User: Which surface of the target does this binder cover? The target is a bacterial dinitrogenase iron-molybdenum cofactor biosynthesis domain-containing protein, and the binder is a 67-residue minibinder.

Target: MKIAIPVAEGKLSEHFGHCVTFAVVTVDNGKISKQEILTPPPHAPGVIPNWIADLDCTDVLAGGMGEGARSMLRQHGVTVICGAPQETPETLVDLYLRGKLVDAGNGCGHSHHHGDSHGCGTH

Starting binder: LPLTLAEFRAMAERLAERDRRRLKAKEPPRLLPPVRDAQGRVKAFVFEMRDRNGRPVRIEYPNPPDQ

Predicted complex (target, then binder):
Amino acid sequence: MKIAIPVAEGKLSEHFGHCVTFAVVTVDNGKISKQEILTPPPHAPGVIPNWIADLDCTDVLAGGMGEGARSMLRQHGVTVICGAPQETPETLVDLYLRGKLVDAGNGCGHSHHHGDSHGCGTH
Amino acid sequence: LPLTLAEFRAMAERLAERDRRRLKAKEPPRLLPPVRDAQGRVKAFVFEMRDRNGRPVRIEYPNPPDQ
Repeated sequence: MKIAIPVAEGKLSEHFGHCVTFAVVTVDNGKISKQEILTPPPHAPGVIPNWIADLDCTDVLAGGMGEGARSMLRQHGVTVICGAPQETPETLVDLYLRGKLVDAGNGCGHSHHHGDSHGCGTH
Repeated sequence: LPLTLAEFRAMAERLAERDRRRLKAKEPPRLLPPVRDAQGRVKAFVFEMRDRNGRPVRIEYPNPPDQ
């Protein structure tokens, strides 16, 4: 399991595509075996999601994320959790492994689009 | 692995060299100040290296926890 998390000032950044670094956390046997702090490539459409997939990341934990980025990650078979709290990567991964973040990315309670219509991705 | 601090550091150094090779970094890994807990005990050794594109990579190797 390899989990990518956008980071600003040591904690989850709310901006998936505009963060300074990513934490890439490797989990073996339910435990963190290493954490890499990487500089992503320059922001452009699709660049960050493809880069994450090229790192063989299996999961992304993010605060906010555009629908385009989310779709690209899912097309690569990457599990996406949005609406994660602004915590350290270590704390977020612990919560995730304990099943406490599993629903945060479905947009169900954390964010926003309560009762949204269908065309929200067209704006 | 009930490692002494020296054994933990040596293991982290070996893992950092393996990751340097994976990343095709030309320079040896640079040891940075470790991550410490509230009691000042080392939780993770931290190394800096550069990937094949010259971008900085920091890697933290935590002490393997035991029960």

Model: It covers mainly the strand from target Lys31 to Leu38. The binder's second strand pairs with it through backbone hydrogen bonds, while its first helix forms salt bridges with target Lys34 and Glu36. Every structure and outcome here is computed, with nothing measured in a lab. Each mutant is compared with the template, the best design so far.

User: What does I59N do? Binder Ile59, on the second strand, rests against target Lys34 and Glu36.

Model: It is a large predicted loss, with no reliable placement of the binder. Isoleucine probably covers the hydrocarbon stems of those charged side chains, a job that polar asparagine does poorly.

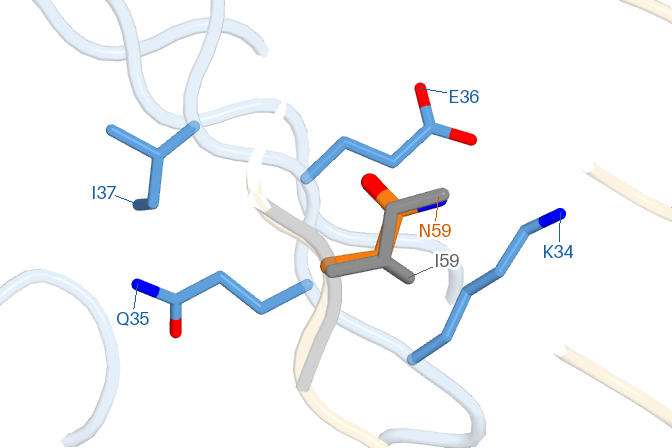
I59N overlaid on the template's pose, with the old side chain gray, the new one orange, and target Lys34, Gln35, Glu36 and Ile37 blue. In every panel, a dashed line is a polar contact in that particular model; the text counts only contacts that most of the models share.

User: And R41N, at a binder loop residue with no lasting target contact?

Model: It is predicted to be tolerated, and the template stays. Asn41 also makes no steady contact, which may explain the indifference. Elsewhere, binder Arg22 comes near the similarly charged target Lys2.

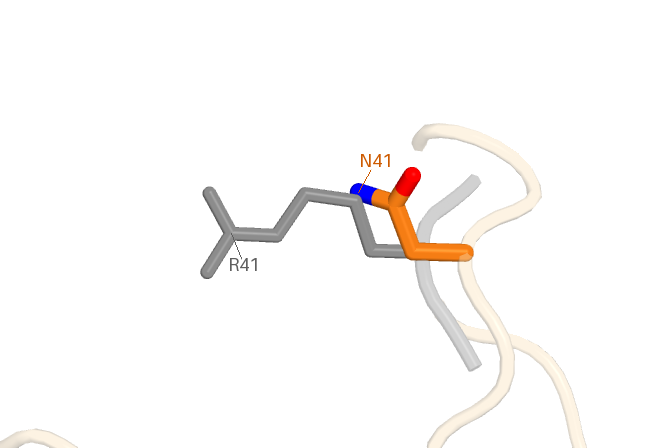
R41N, with no target residue near enough to draw.

User: What about R22L with R55M? Binder Arg22, in the helix, pairs with target Glu36 near Lys34, while strand residue Arg55 only grazes target Thr39 through Pro42.

Model: The calculation strongly disfavors the pair and gives no dependable complex. Losing the salt bridge may contribute, but neither swap is isolated.

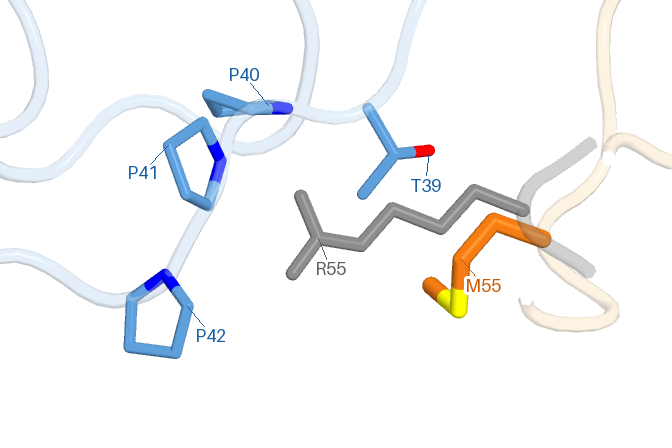
R55M beside target Thr39, Pro40, Pro41 and Pro42.

User: Suppose R55M comes with R22W instead, replacing the same partner of target Glu36?

Model: That is a predicted loss, again with an uncertain pose. Alongside Met55, tryptophan costs less than leucine, perhaps because its broad ring offers some packing, though neither supplies a positive charge.

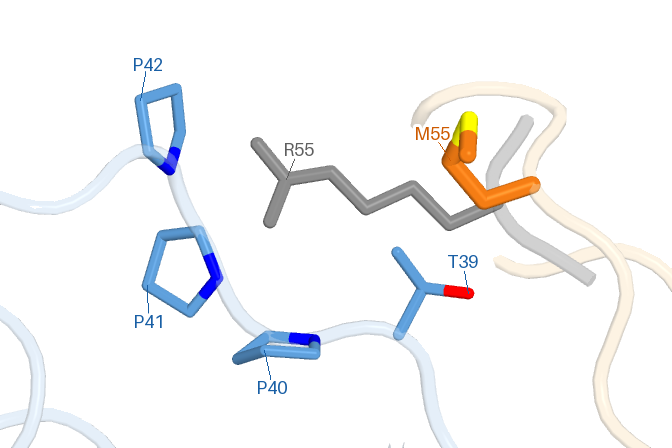
R55M in this mutant, with target Thr39 through Pro42.

User: Binder Val57, on the pairing strand, leans on target Leu38. How does V57E fare?

Model: It is predicted to be severely damaging, and the binder finds no clear position. A carboxylate is probably a poor neighbor for that nonpolar leucine.

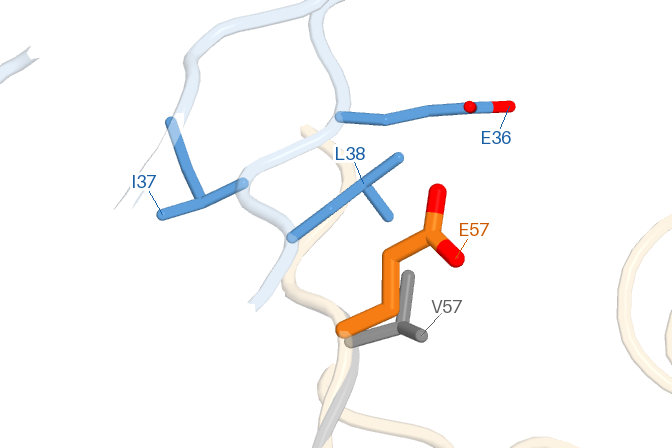
V57E on the template's pose, near target Glu36, Ile37 and Leu38.

User: What of D19L? Binder Asp19, in the helix, forms a salt bridge with target Lys34 but also lies near negatively charged Glu36.

Model: The calculation disfavors it and leaves the docking uncertain. The attraction to the lysine seems to outweigh any repulsion from the glutamate.

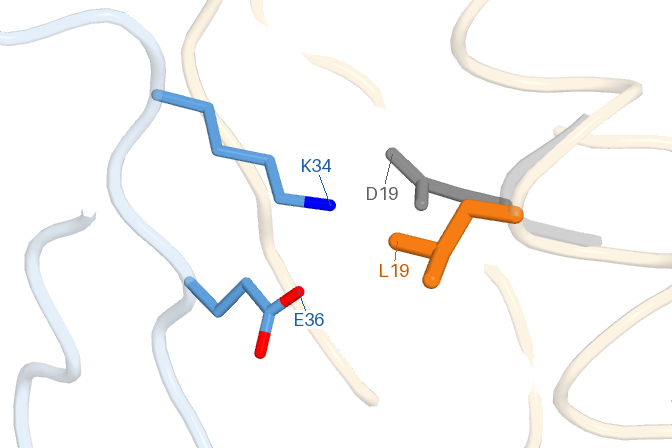
D19L on the template's pose, with target Lys34 and Glu36.

User: How about K43Y with I59W? Binder loop residue Lys43 pairs with target Glu90, and Ile59 covers target Lys34 and Glu36.

Model: Together they give a large predicted loss, without a trustworthy pose. Tryptophan may be too bulky here, or the missing salt bridge may matter; this mutant cannot separate the two.

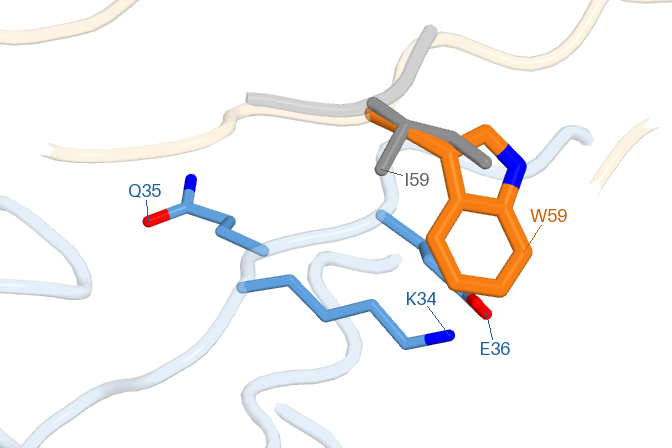
I59W on the template's pose, beside target Lys34, Gln35 and Glu36.

User: Binder Glu60 pairs its backbone with that of target Gln35. What happens with E60L?

Model: It is predicted to be advantageous and becomes the template. Leu60 keeps the backbone hydrogen bond and adds packing against target Ile37. Side chains alternate sides along a strand, so this one points away from binder Ile59 and likely finds its own nonpolar partner.

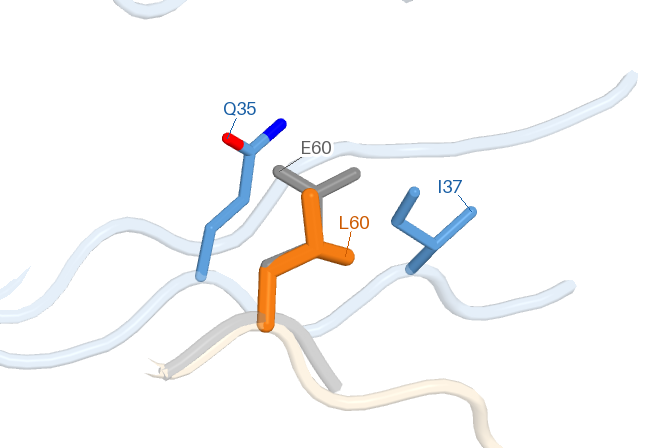
E60L with target Gln35 and Ile37.

User: And I59E, where the binder's isoleucine lies across target Lys34 and Glu36?

Model: It is heavily disfavored by the calculation, with no settled pose. Glutamate could in principle pair with the lysine, but it probably sacrifices nonpolar packing and repels target Glu36.

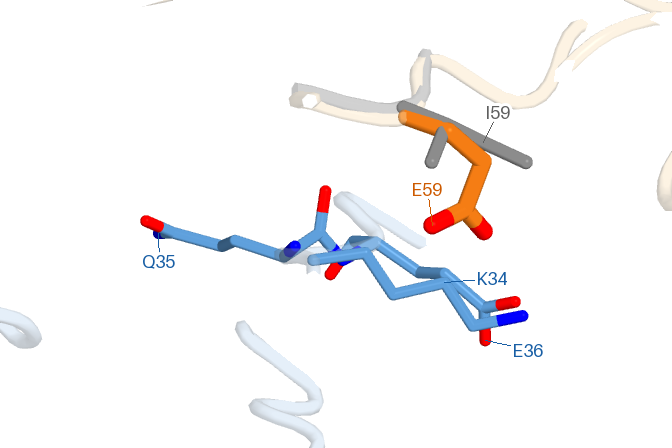
I59E on the template's pose, near target Lys34, Gln35 and Glu36.

User: What do L23F in the helix and R52G in a loop do together? Neither original binder residue touches the target consistently.

Model: They give a predicted gain, and both enter the template. Phe23 reaches target Glu36 and Leu38, while Gly52 makes no steady contact. Binder Arg55 now rests on target Thr39, to which the backbone of binder Pro56 also hydrogen-bonds. The ring's longer reach is a plausible cause, but a more flexible loop could contribute.

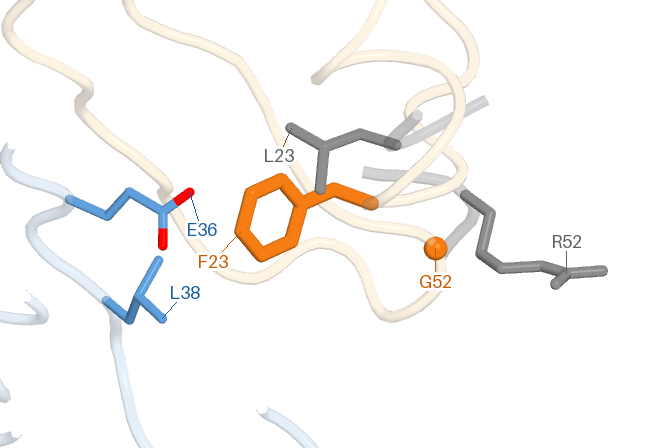
L23F and R52G, with target Glu36 and Leu38.

User: What about L60N? Binder Leu60 holds the backbone bond to target Gln35 and touches Ile37.

Model: The predicted loss is large, and the binder's placement becomes unreliable. Asparagine likely gives up the nonpolar contact, and it generally suits strands less well than leucine or glutamate.

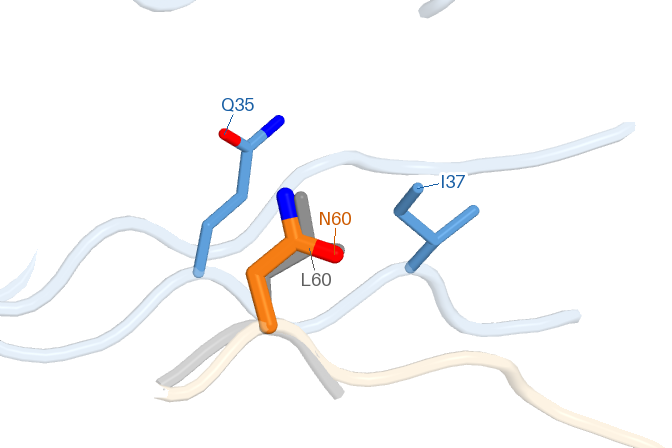
L60N on the template's pose, beside target Gln35 and Ile37.

User: And I59R with L60V? These binder neighbors contact target Lys34 and Glu36, and Gln35 and Ile37, respectively.

Model: The pair is predicted to be very damaging, yielding no convincing complex. Arginine beside target Lys34 is a reasonable suspect, given the other swaps at 59, but the shorter valine may also cost packing.

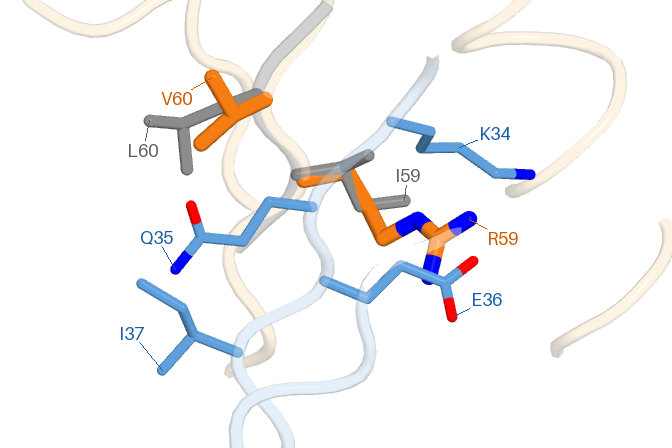
I59R and L60V on the template's pose, with target Lys34 through Ile37.

User: How do F23V and Y61G fare together? Binder Phe23 covers target Glu36 and Leu38, and strand residue Tyr61 lies against target Lys34.

Model: The calculation strongly disfavors them and cannot place the binder with confidence. Both rings disappear, and glycine may loosen the strand, so the cost cannot be assigned to either alone.

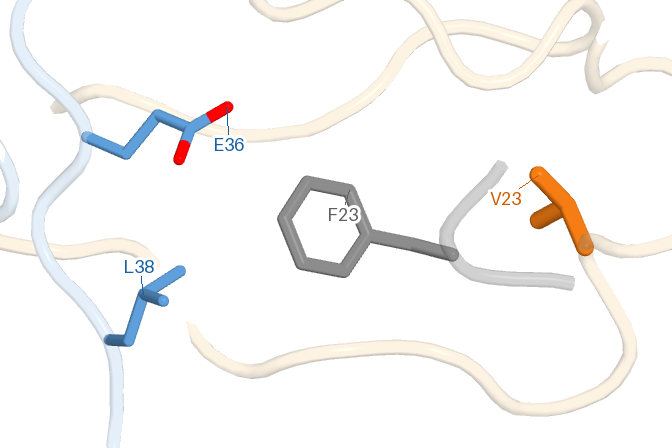
F23V on the template's pose, near target Glu36 and Leu38.

User: Binder Arg58 meets target Ile37 through both backbone pairing and packing. What does R58F do?

Model: It brings a large predicted loss. Yet Phe58 keeps both interactions. Elsewhere, binder Pro56 loses its hydrogen bond to target Thr39, while binder Lys43 regains its salt bridge with target Glu90. These contacts do not explain so large a drop.

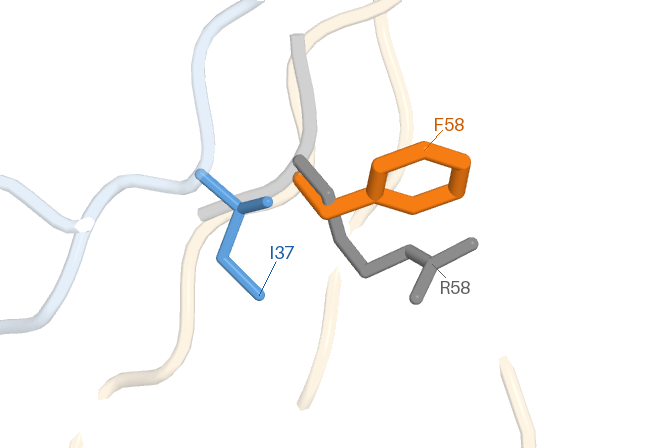
R58F beside target Ile37.

User: What about N53H, in a binder loop with no persistent target contact?

Model: It is favored by the calculation and joins the template. His53 makes no steady contact either, though binder Pro56 now nestles against target Thr39. An indirect effect on loop shape is possible, but the cause is unclear.

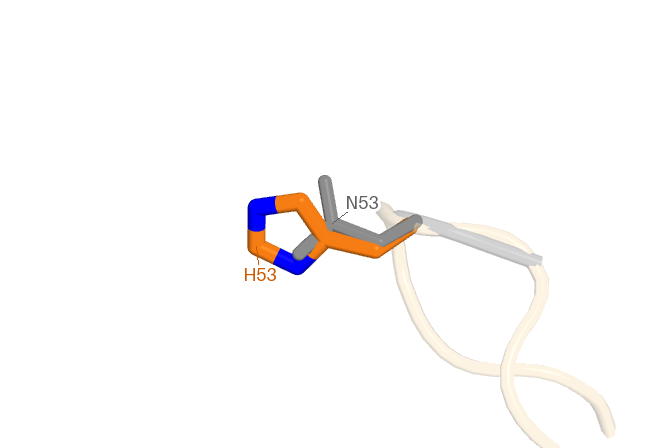
N53H, with no target residue within drawing distance.

User: And P62Y with P65N? In the template, binder Pro62 on the strand touches target Ser33, while loop residue Pro65 has no stable contact.

Model: The pair is predicted to be advantageous and is carried forward. Tyr62 lies against target Ile32 through Gln35 and Glu90, pairs its backbone with Ser33, and hydrogen-bonds to Gln35 and Glu90. Unlike proline, it has a backbone NH, which probably helps extend the strand pairing. Asn65 has no steady contact, but may share the credit.

Elsewhere, binder Gln67 meets target Lys31, and binder Lys43 bridges to target Glu90. Target Thr39 loses a hydrogen bond from binder Arg55 and packing from Pro56.

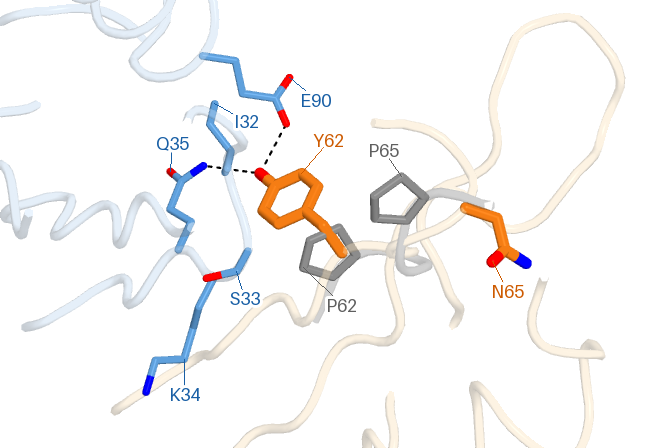
P62Y and P65N, with target Ile32 through Gln35 and Glu90.

User: What does Y62F do? It removes the hydroxyl from the binder tyrosine that spans target Ile32 through Gln35 and reaches Glu90.

Model: It is predicted to be tolerated, and the template keeps tyrosine. Phe62 retains the backbone bond and packing along the target strand, but loses the hydrogen bond to Gln35 and all contact with Glu90. Binder Leu60 also slips off target Ile37. The ring and backbone thus seem to matter more than the hydroxyl.

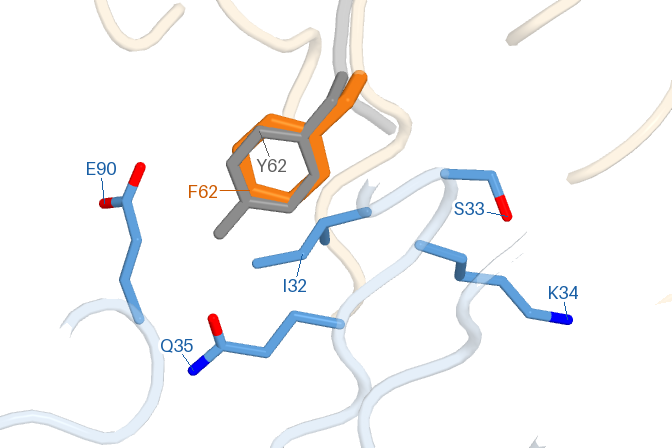
Y62F with target Ile32 through Gln35 and Glu90.

User: Which design ranks highest overall?

Model: The template carrying L23F, R52G, N53H, E60L, P62Y and P65N, a large predicted gain over the start, with a confidently modelled interface.

Its sequence: LPLTLAEFRAMAERLAERDRRRFKAKEPPRLLPPVRDAQGRVKAFVFEMRDGHGRPVRILYYNPNDQ

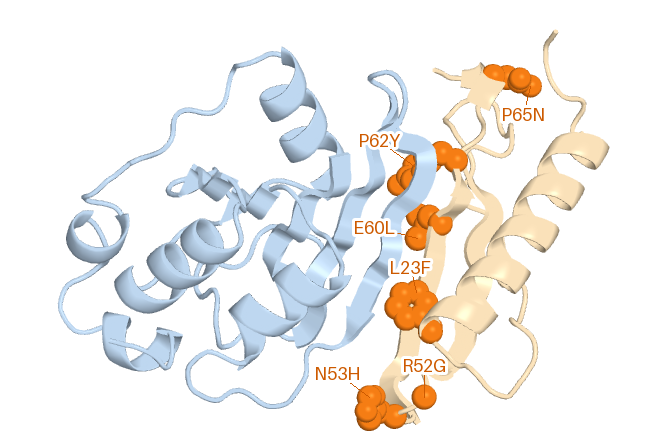
The final complex, with the target pale blue, the binder pale orange, and side chains that differ from the start as orange spheres.

User: So what does this target want from a binder?

Model: The predictions favor a strand whose backbone pairs with target Ile37, Gln35 and Ser33 through binder positions 58, 60 and 62. Along it, they favor nonpolar side chains: Val57 against target Leu38, Ile59 across target Lys34 and Glu36, and Leu60 against target Ile37. Position 62 accepts tyrosine or phenylalanine. Binder Phe23 and Tyr61 add aromatic packing, though their support comes from paired swaps.

Around this core, the favored design matches charges, with binder Asp19, Arg22 and Lys43 facing target Lys34, Glu36 and Glu90, respectively; only Asp19 is tested alone. The predictions argue against removing those charges, placing glutamate at 57, asparagine or glutamate at 59, or asparagine at 60. They also disfavor phenylalanine in place of Arg58, so a nearby nonpolar target residue does not by itself justify a nonpolar swap.